Side-chain replacements in a minibinder against an HTH cro/C1-type domain-containing protein

Target sequence: MTWTVWSDGHALMAIVITLDRMLQERGMTLSELAGRIDITLAILSILKTGKARAIRFSTLDAICRELQCTPGDLLGHDPAQAQDAD

Starting binder: ELIKFESEEEFADFLVENFPSEILDKLVNFDGSKADFEFLLSRAREALEKKFSKKAAEQIYREFERMLRRQLRRLQ

Here is the predicted structure of the unmutated complex.
């Protein structure tokens, strides 16, 4: 039941996508990554905001290949974010 | 009313702020199918017309359609 309580907007999520750190470490811009994985910059930017609640494993795999990292480098779990109602 | 986005990132922020999660999830996982393409266009128009004037909604819808067609081309 609690999963739908916040459905008037974006559901609060404890899983976060953290692209910024790996982009900085690899010296790659978001635009460069978008071009390498054949996704528009607009769509990739939505993923970077952390507001998407799903990502295909194929997309995650492509990002990991281009950034030379693992899914654990990109995905975090932040329970405080799921409780944030600001 | 002339609506222009200065960058794809600005447009992405707008979509995040104004579209329900269902549309955003389908967009980021868009696989190029005709069914999903038509679903996204229909739901985007509906969401925009609910929040904006008819003229503003049409301008934003055209930008959304252009972005979605660019993604479709990359998937082909």
């Amino acid at each position: 039941m609690t999963w739908t309580v916040w459905s008037d907007g974006h559901a609060l999520m404890a899983i976060v996508i953290t692209l910024d750190r790996m982009l900085q470490e690899r010296g790659m811009t978001l635009s460069e990554l978008a071009g390498r994985i054949d996704i528009t910059l607009a769509i990739l930017s939505i993923l970077k905001t952390g507001k998407a609640r799903a990502i295909r494993f194929s997309t995650l795999d492509a990002i990991c290949r281009e950034l030379q990292c693992t899914p654990g480098d990109l995905l975090g779990h932040d329970p405080a974010q799921a409780q944030d109602a600001d | 009313e002339l609506i222009k986005f200065e960058s794809e990132e600005e447009f992405a922020d707008f979509l995040v702020e104004n579209f329900p999660s269902e549309i955003l999830d389908k967009l980021v996982n868009f696989d190029g199918s005709k069914a999903d393409f038509e679903f996204l266009l229909s739901r985007a128009r509906e969401a925009l017309e609910k929040k904006f004037s008819k003229k503003a909604a049409e301008q934003i819808y055209r930008e959304f359609e252009r972005m979605l067609r660019r993604q479709l081309r990359r998937l082909q």

None of these binders was made or assayed, and all structures and effects on binding are predictions.

(1) The first mutant had lysine in place of binder Glu9, which lay in helix 1 against target Leu41. The predicted effect was neutral, and the starting binder remained the parent sequence. Lys9 only grazed target Ser45, suggesting that neither the charge nor the Leu41 contact mattered much.

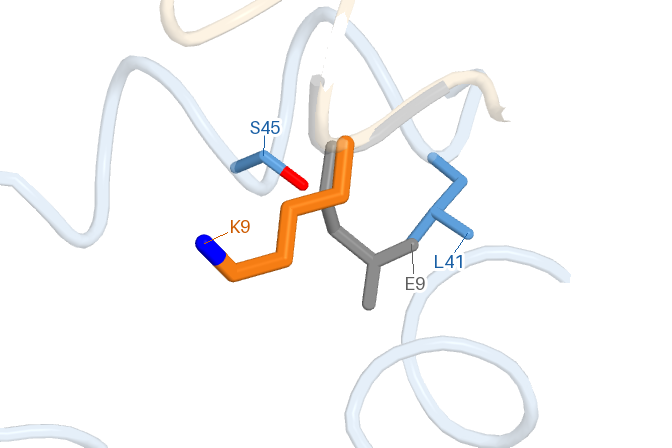
Lysine in place of Glu9 near target Leu41 and Ser45, with the old side chain gray, the new one orange and target residues blue. Only one of the repeated predictions is pictured each time, with dashes for its possible hydrogen bonds; the discussion ignores those that don't recur across predictions.

(2) Isoleucine in place of binder Val16 was combined with methionine in place of Leu24. Val16 had contacted target Ile46 and Lys51, while Leu24 brushed Ile46. The pair had a negative predicted effect. Both new residues met Ile46, and Ile16 exchanged Lys51 for Thr49, but binder Ala12 lost target Ser45. Crowding around Ile46 was possible, though neither replacement was isolated.

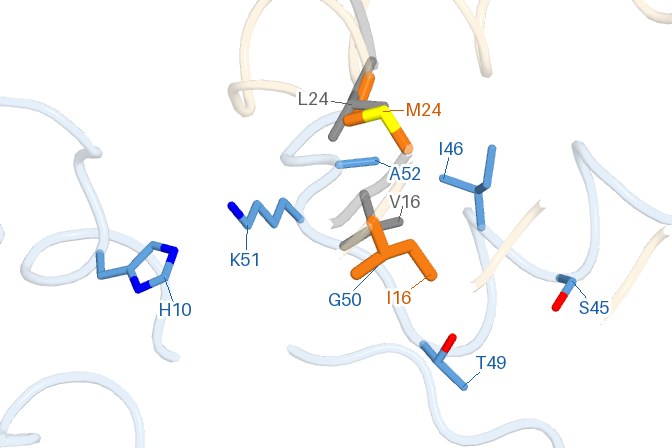
Isoleucine at 16 and methionine at 24, with target Ile46, Thr49 and Lys51.

(3) Valine was introduced in place of binder Leu27, a helix 2 residue resting on target Ile43. No appreciable effect was predicted. Val27 still reached Ile43, so a shorter hydrophobic side chain apparently sufficed.

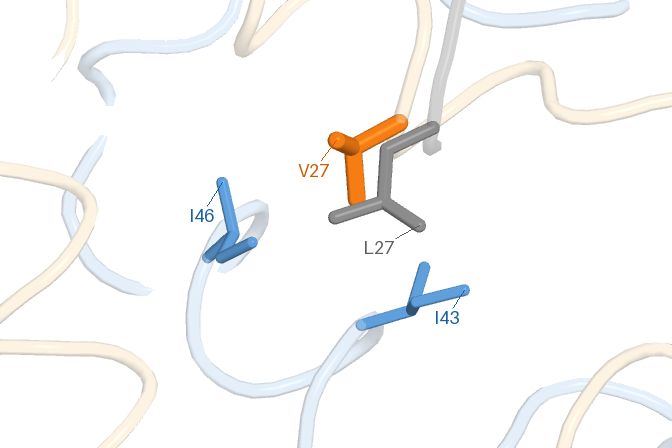
Valine in place of Leu27, with target Ile43 and Ile46.

(4) This mutant carried tyrosine in place of Pro20, a binder loop residue without a consistent target contact. Its predicted effect was neutral. The ring reached target Val5, outside the main site, where extra contact seemed to add little.

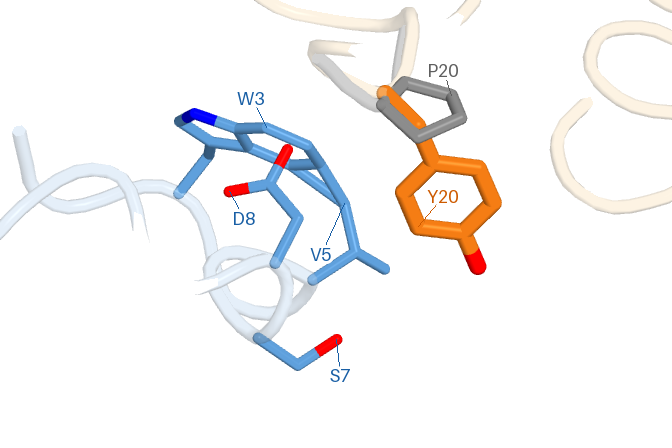
Tyrosine in place of Pro20, with target Trp3 and Val5.

(5) Valine was put in place of binder Leu15, which leaned on target Ile46 from helix 1. The predicted effect was negative. Val15 made no lasting target contact, and although Ala12 and Val16 found new partners, binder Glu8 lost its packing and backbone hydrogen bond with target Ala42. Valine, shorter and less suited to helices, may have altered how helix 1 sat.

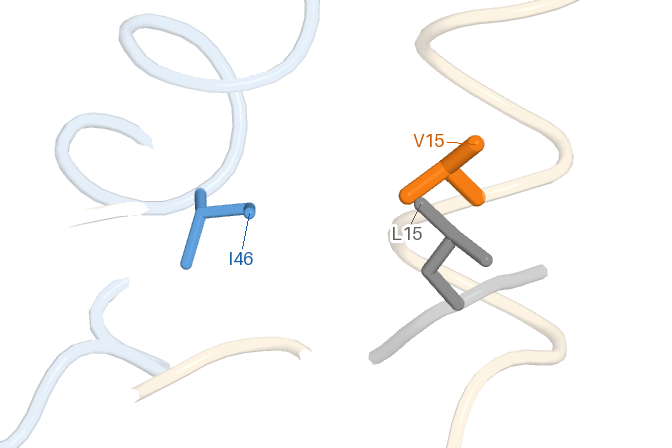
Valine in place of Leu15, with target Ile46.

(6) Isoleucine was tried in place of binder Leu27, the neighbor of target Ile43. The predicted effect was positive, and this mutant became the parent sequence. Ile27 touched target Ile43 and Ile46 only lightly, but binder Val16, Leu24 and Asp25 gained packing with target Thr49, Ile46 and Ala54, respectively, while Met67 lost Ile43. Branching near the backbone, with one more carbon than valine, may have seated the surrounding residues better.

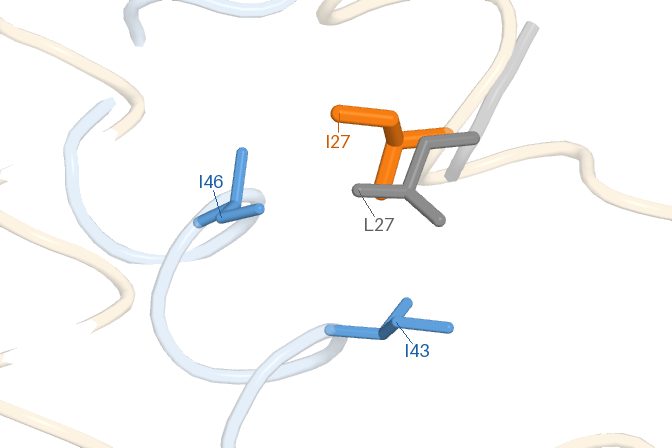
Isoleucine in place of Leu27, with target Ile43 and Ile46.

(7) The next mutant had valine in place of binder Met67, in helix 4, which now lay against target Ala42. The effect was predicted to be neutral. Val67 contacted both Ala42 and Ile43, but binder Val28 lost Ile43, so one hydrophobic contact may simply have offset another.

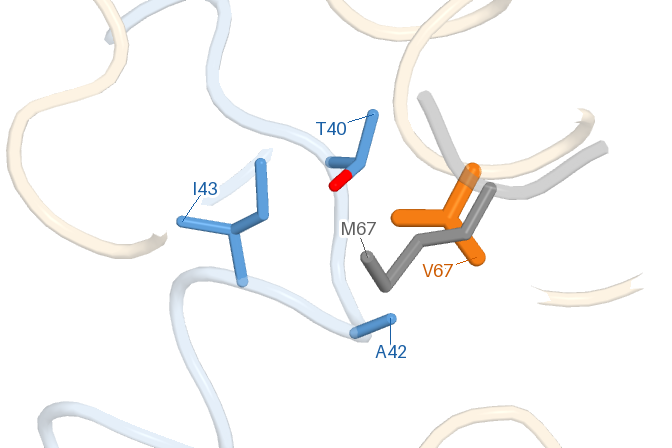
Valine in place of Met67, with target Thr40, Ala42 and Ile43.

(8) Lysine was placed at the position of binder Arg70, a helix 4 residue that skimmed target Thr40. The predicted effect was negligible. Lys70 packed on Thr40, and binder Gln71 and Arg74 gained hydrogen bonds, perhaps balanced by Leu15 and Leu24 withdrawing from target Ile46.

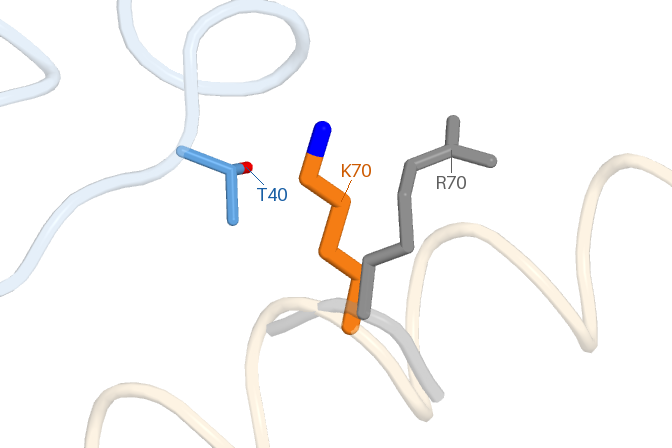
Lysine in place of Arg70, with target Thr40.

(9) Lysine in place of binder Glu22 reversed a helix 2 charge in marginal contact with target Arg53. The predicted effect was neutral. Lys22 was equally peripheral, probably too loosely associated with the arginine for its charge to matter.

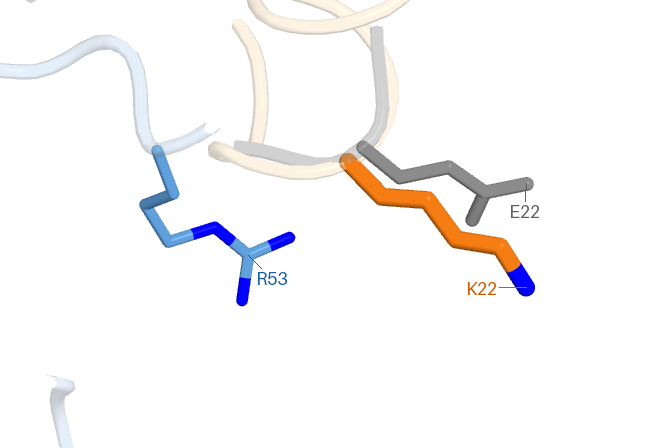
Lysine in place of Glu22, with target Arg53.

(10) This mutant combined glycine in place of binder Ala12 with alanine in place of Val16. Ala12 had packed against target Ala42 and Ser45, and Val16 against Ile46, Thr49 and Lys51. Together they had a neutral predicted effect. Gly12 made only faint contacts and Ala16 kept just Thr49, but binder Glu9 and Asp13 formed hydrogen bonds with Ser45. A closer approach of helix 1 may have compensated for the lost packing.

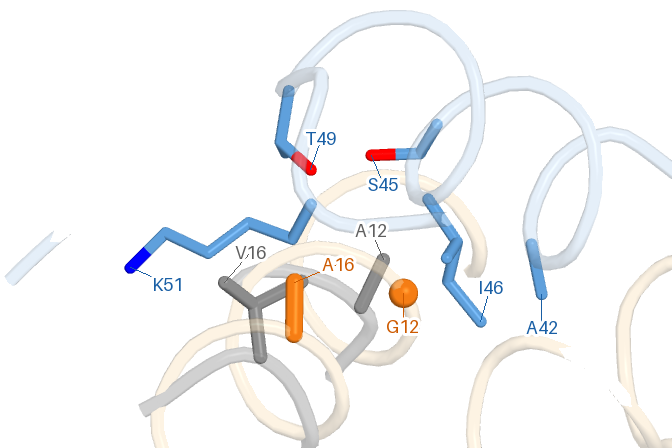
Glycine at 12 and alanine at 16, with target Ala42, Ser45, Ile46, Thr49 and Lys51.

(11) Valine in place of binder Ala12, which faced target Ala42 and Ser45, was paired with serine in place of Arg70, at the edge of target Thr40. A negative effect was predicted. Val12 added target Ile46 and Ser70 stayed marginal, while binder Glu9 and Leu15 lost their packing. The bulkier valine might have displaced helix 1, but the serine could also have contributed.

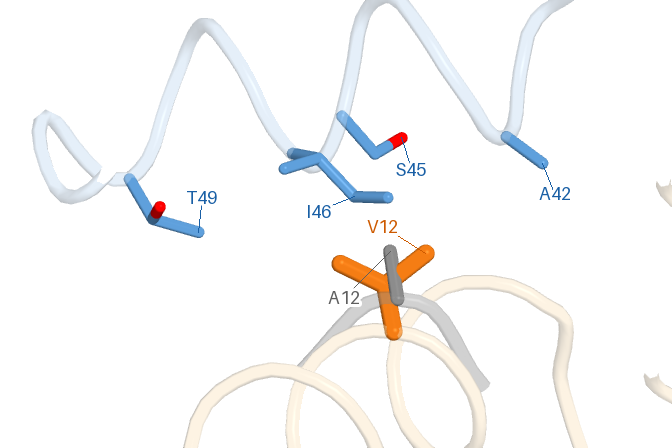
Valine in place of Ala12, with target Ala42, Ser45 and Ile46.

(12) Valine in place of binder Glu8 accompanied asparagine in place of Asp25. Glu8 had packed on target Leu41 and Ala42 and hydrogen-bonded to the Ala42 backbone. Asp25 had packing and backbone hydrogen bonds with target Arg53 and Ala54, plus a salt bridge to Arg53. The predicted effect was neutral. The new residues retained these contacts except the Ala42 hydrogen bond and the salt bridge, suggesting that neither acidic group was essential.

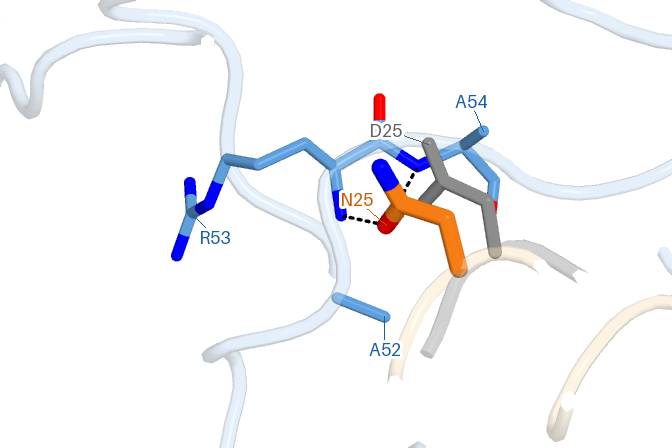
Asparagine in place of Asp25, with target Ala52, Arg53 and Ala54.

(13) Isoleucine alone was introduced in place of binder Glu8, the partner of target Leu41 and Ala42. Little change was predicted. Like valine, Ile8 kept the packing without the hydrogen bond, so nonpolar contact seemed adequate here.

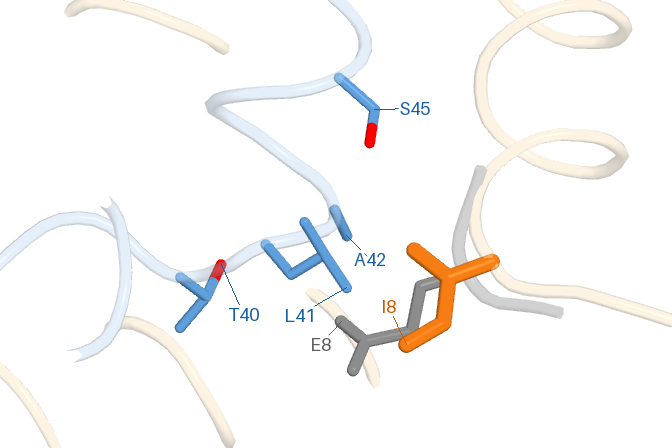
Isoleucine in place of Glu8, with target Leu41 and Ala42.

(14) The mutant carried tryptophan in place of Asp31, a binder loop residue only just touching target Arg56 in the parent sequence. Its predicted effect was negative. Trp31 packed against Arg56, while binder Leu24 lost target Ile46. The ring may have been a poor exchange for a negative charge near the arginine.

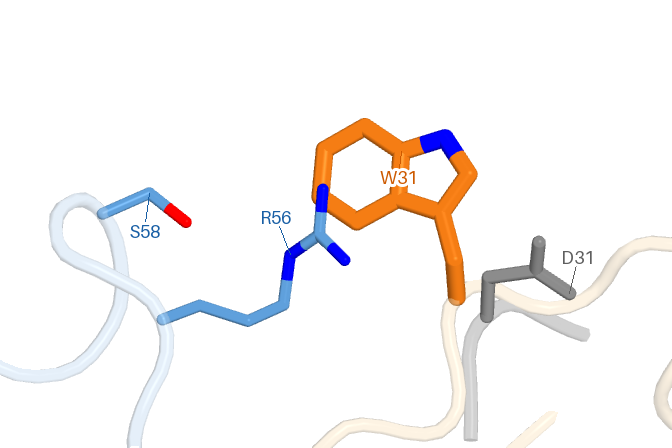
Tryptophan in place of Asp31, with target Arg56 and Ser58.

(15) Glutamine was tried in place of binder Ser21, which packed on target Arg53 and hydrogen-bonded to Asp84. The predicted effect was negative. Gln21 kept Arg53 and bonded to the target Lys51 backbone instead of Asp84, while binder Leu15, Leu24 and Asp25 lost packing. The longer side chain possibly held helix 2 away from the target.

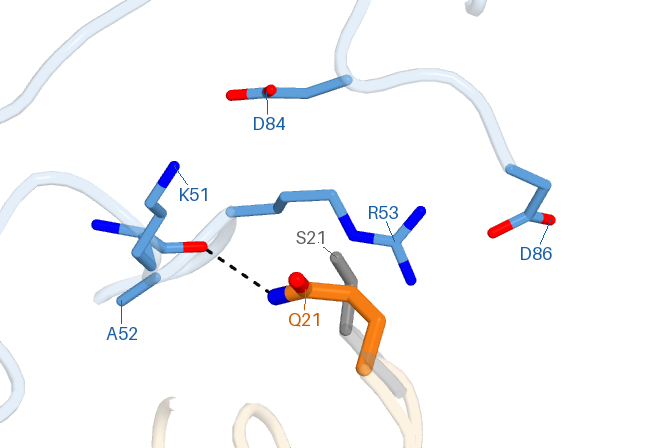
Glutamine in place of Ser21, with target Lys51, Arg53 and Asp84.

(16) Threonine in place of binder Val16, which met target Ile46, Thr49 and Lys51, was combined with glutamine in place of Arg70, which brushed target Thr40. The pair had a neutral predicted effect. Thr16, similar in shape to valine, kept the same partners, and Gln70 packed on Thr40. Both positions appeared to tolerate uncharged polar residues.

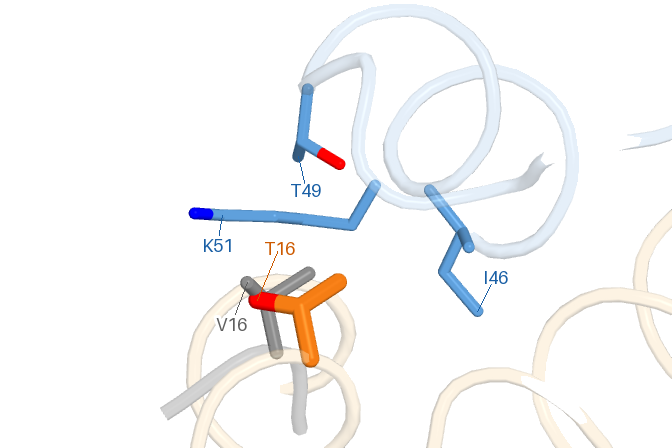
Threonine in place of Val16, with target Ile46, Thr49 and Lys51.

(17) This mutant had tyrosine in place of binder Glu22 and methionine in place of Ile27. Glu22 had lightly touched target Arg53, and Ile27 had grazed Ile43 and Ile46. The combined effect was predicted to be negative. Tyr22 remained peripheral and Met27 packed on Ile46, but binder Val16 and Asp25 lost the contacts gained with isoleucine. Flexible methionine may have undone that fit, although the tyrosine could not be excluded.

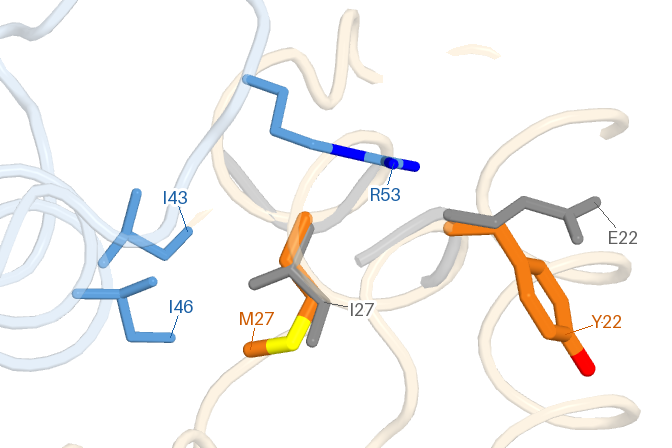
Tyrosine at 22 and methionine at 27, with target Ile43, Ile46 and Arg53.

(18) Alanine in place of binder Val16 was paired with threonine in place of Asp25. Val16 had contacted target Ile46, Thr49 and Lys51; Asp25 had bonded to the Arg53 and Ala54 backbone and formed a salt bridge with Arg53. The predicted effect was positive, and both replacements were retained. Ala16 kept only Thr49, while Thr25 gave up the salt bridge and Ala54 hydrogen bond but packed on Ala52 and Ala54 and still bonded to the Arg53 backbone. Binder Ile27 settled onto target Ile43, and Gln71 and Arg74 gained hydrogen bonds. Threonine's methyl and hydroxyl plausibly suited this alanine-flanked loop, but neither replacement was examined alone.

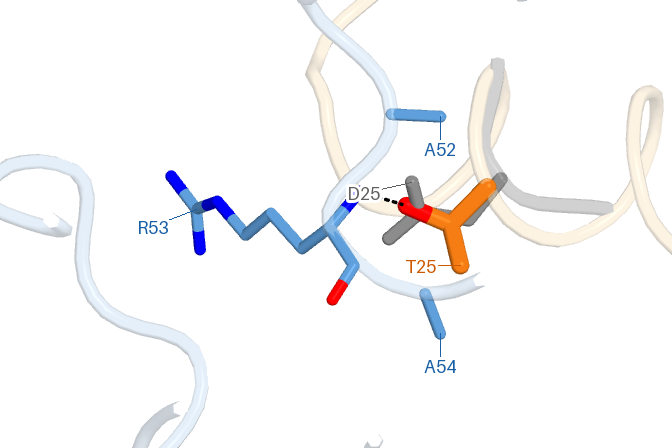
Threonine in place of Asp25, with target Ala52, Arg53 and Ala54.

The best design overall was mutant 18, carrying Ala16, Thr25 and Ile27. Its predicted improvement over the starting binder was large, and its interface was modelled with confidence.

Final binder: ELIKFESEEEFADFLAENFPSEILTKIVNFDGSKADFEFLLSRAREALEKKFSKKAAEQIYREFERMLRRQLRRLQ

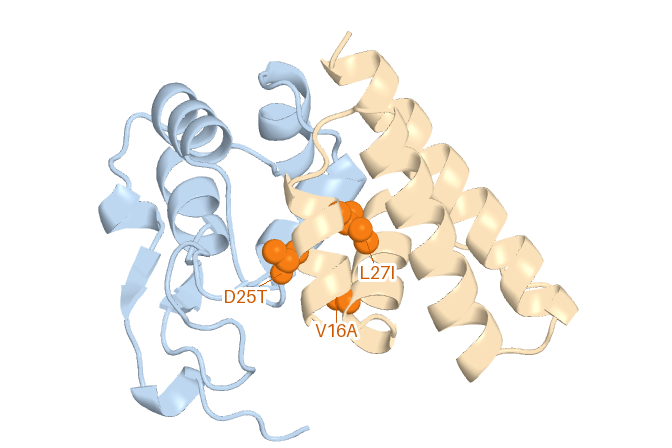
The final complex, with the target pale blue, the binder pale orange and the side chains that differ from the start as orange spheres.

The predictions favored aliphatic residues at binder positions 24, 27 and 28 over target Ile43, Ile46 and Leu47, with isoleucine preferred at 27. Along the target loop from Lys51 to Arg56, they favored compact polar residues able to bond to its backbone: Ser21, Thr25 (alongside Ala16) and Asn29. Binder Gln71 and Arg74 supplied hydrogen bonds to the target stretch from Ala34 to Thr40, and Glu17 formed a salt bridge with target Lys51, although these residues, like Val28 and Asn29, were never varied. Small residues at 12 and 16 suited the target surface around Ser45 and Thr49, while positions 8, 9, 20 and 67 accepted the alternatives tried.

The predictions disfavored valine at binder position 15, glutamine at 21 and tryptophan at 31. Ile16 with Met24, Val12 with Ser70, and Tyr22 with Met27 were unfavorable as pairs. Overall, close fit and hydrogen bonds to the target backbone appeared to be favored over added bulk.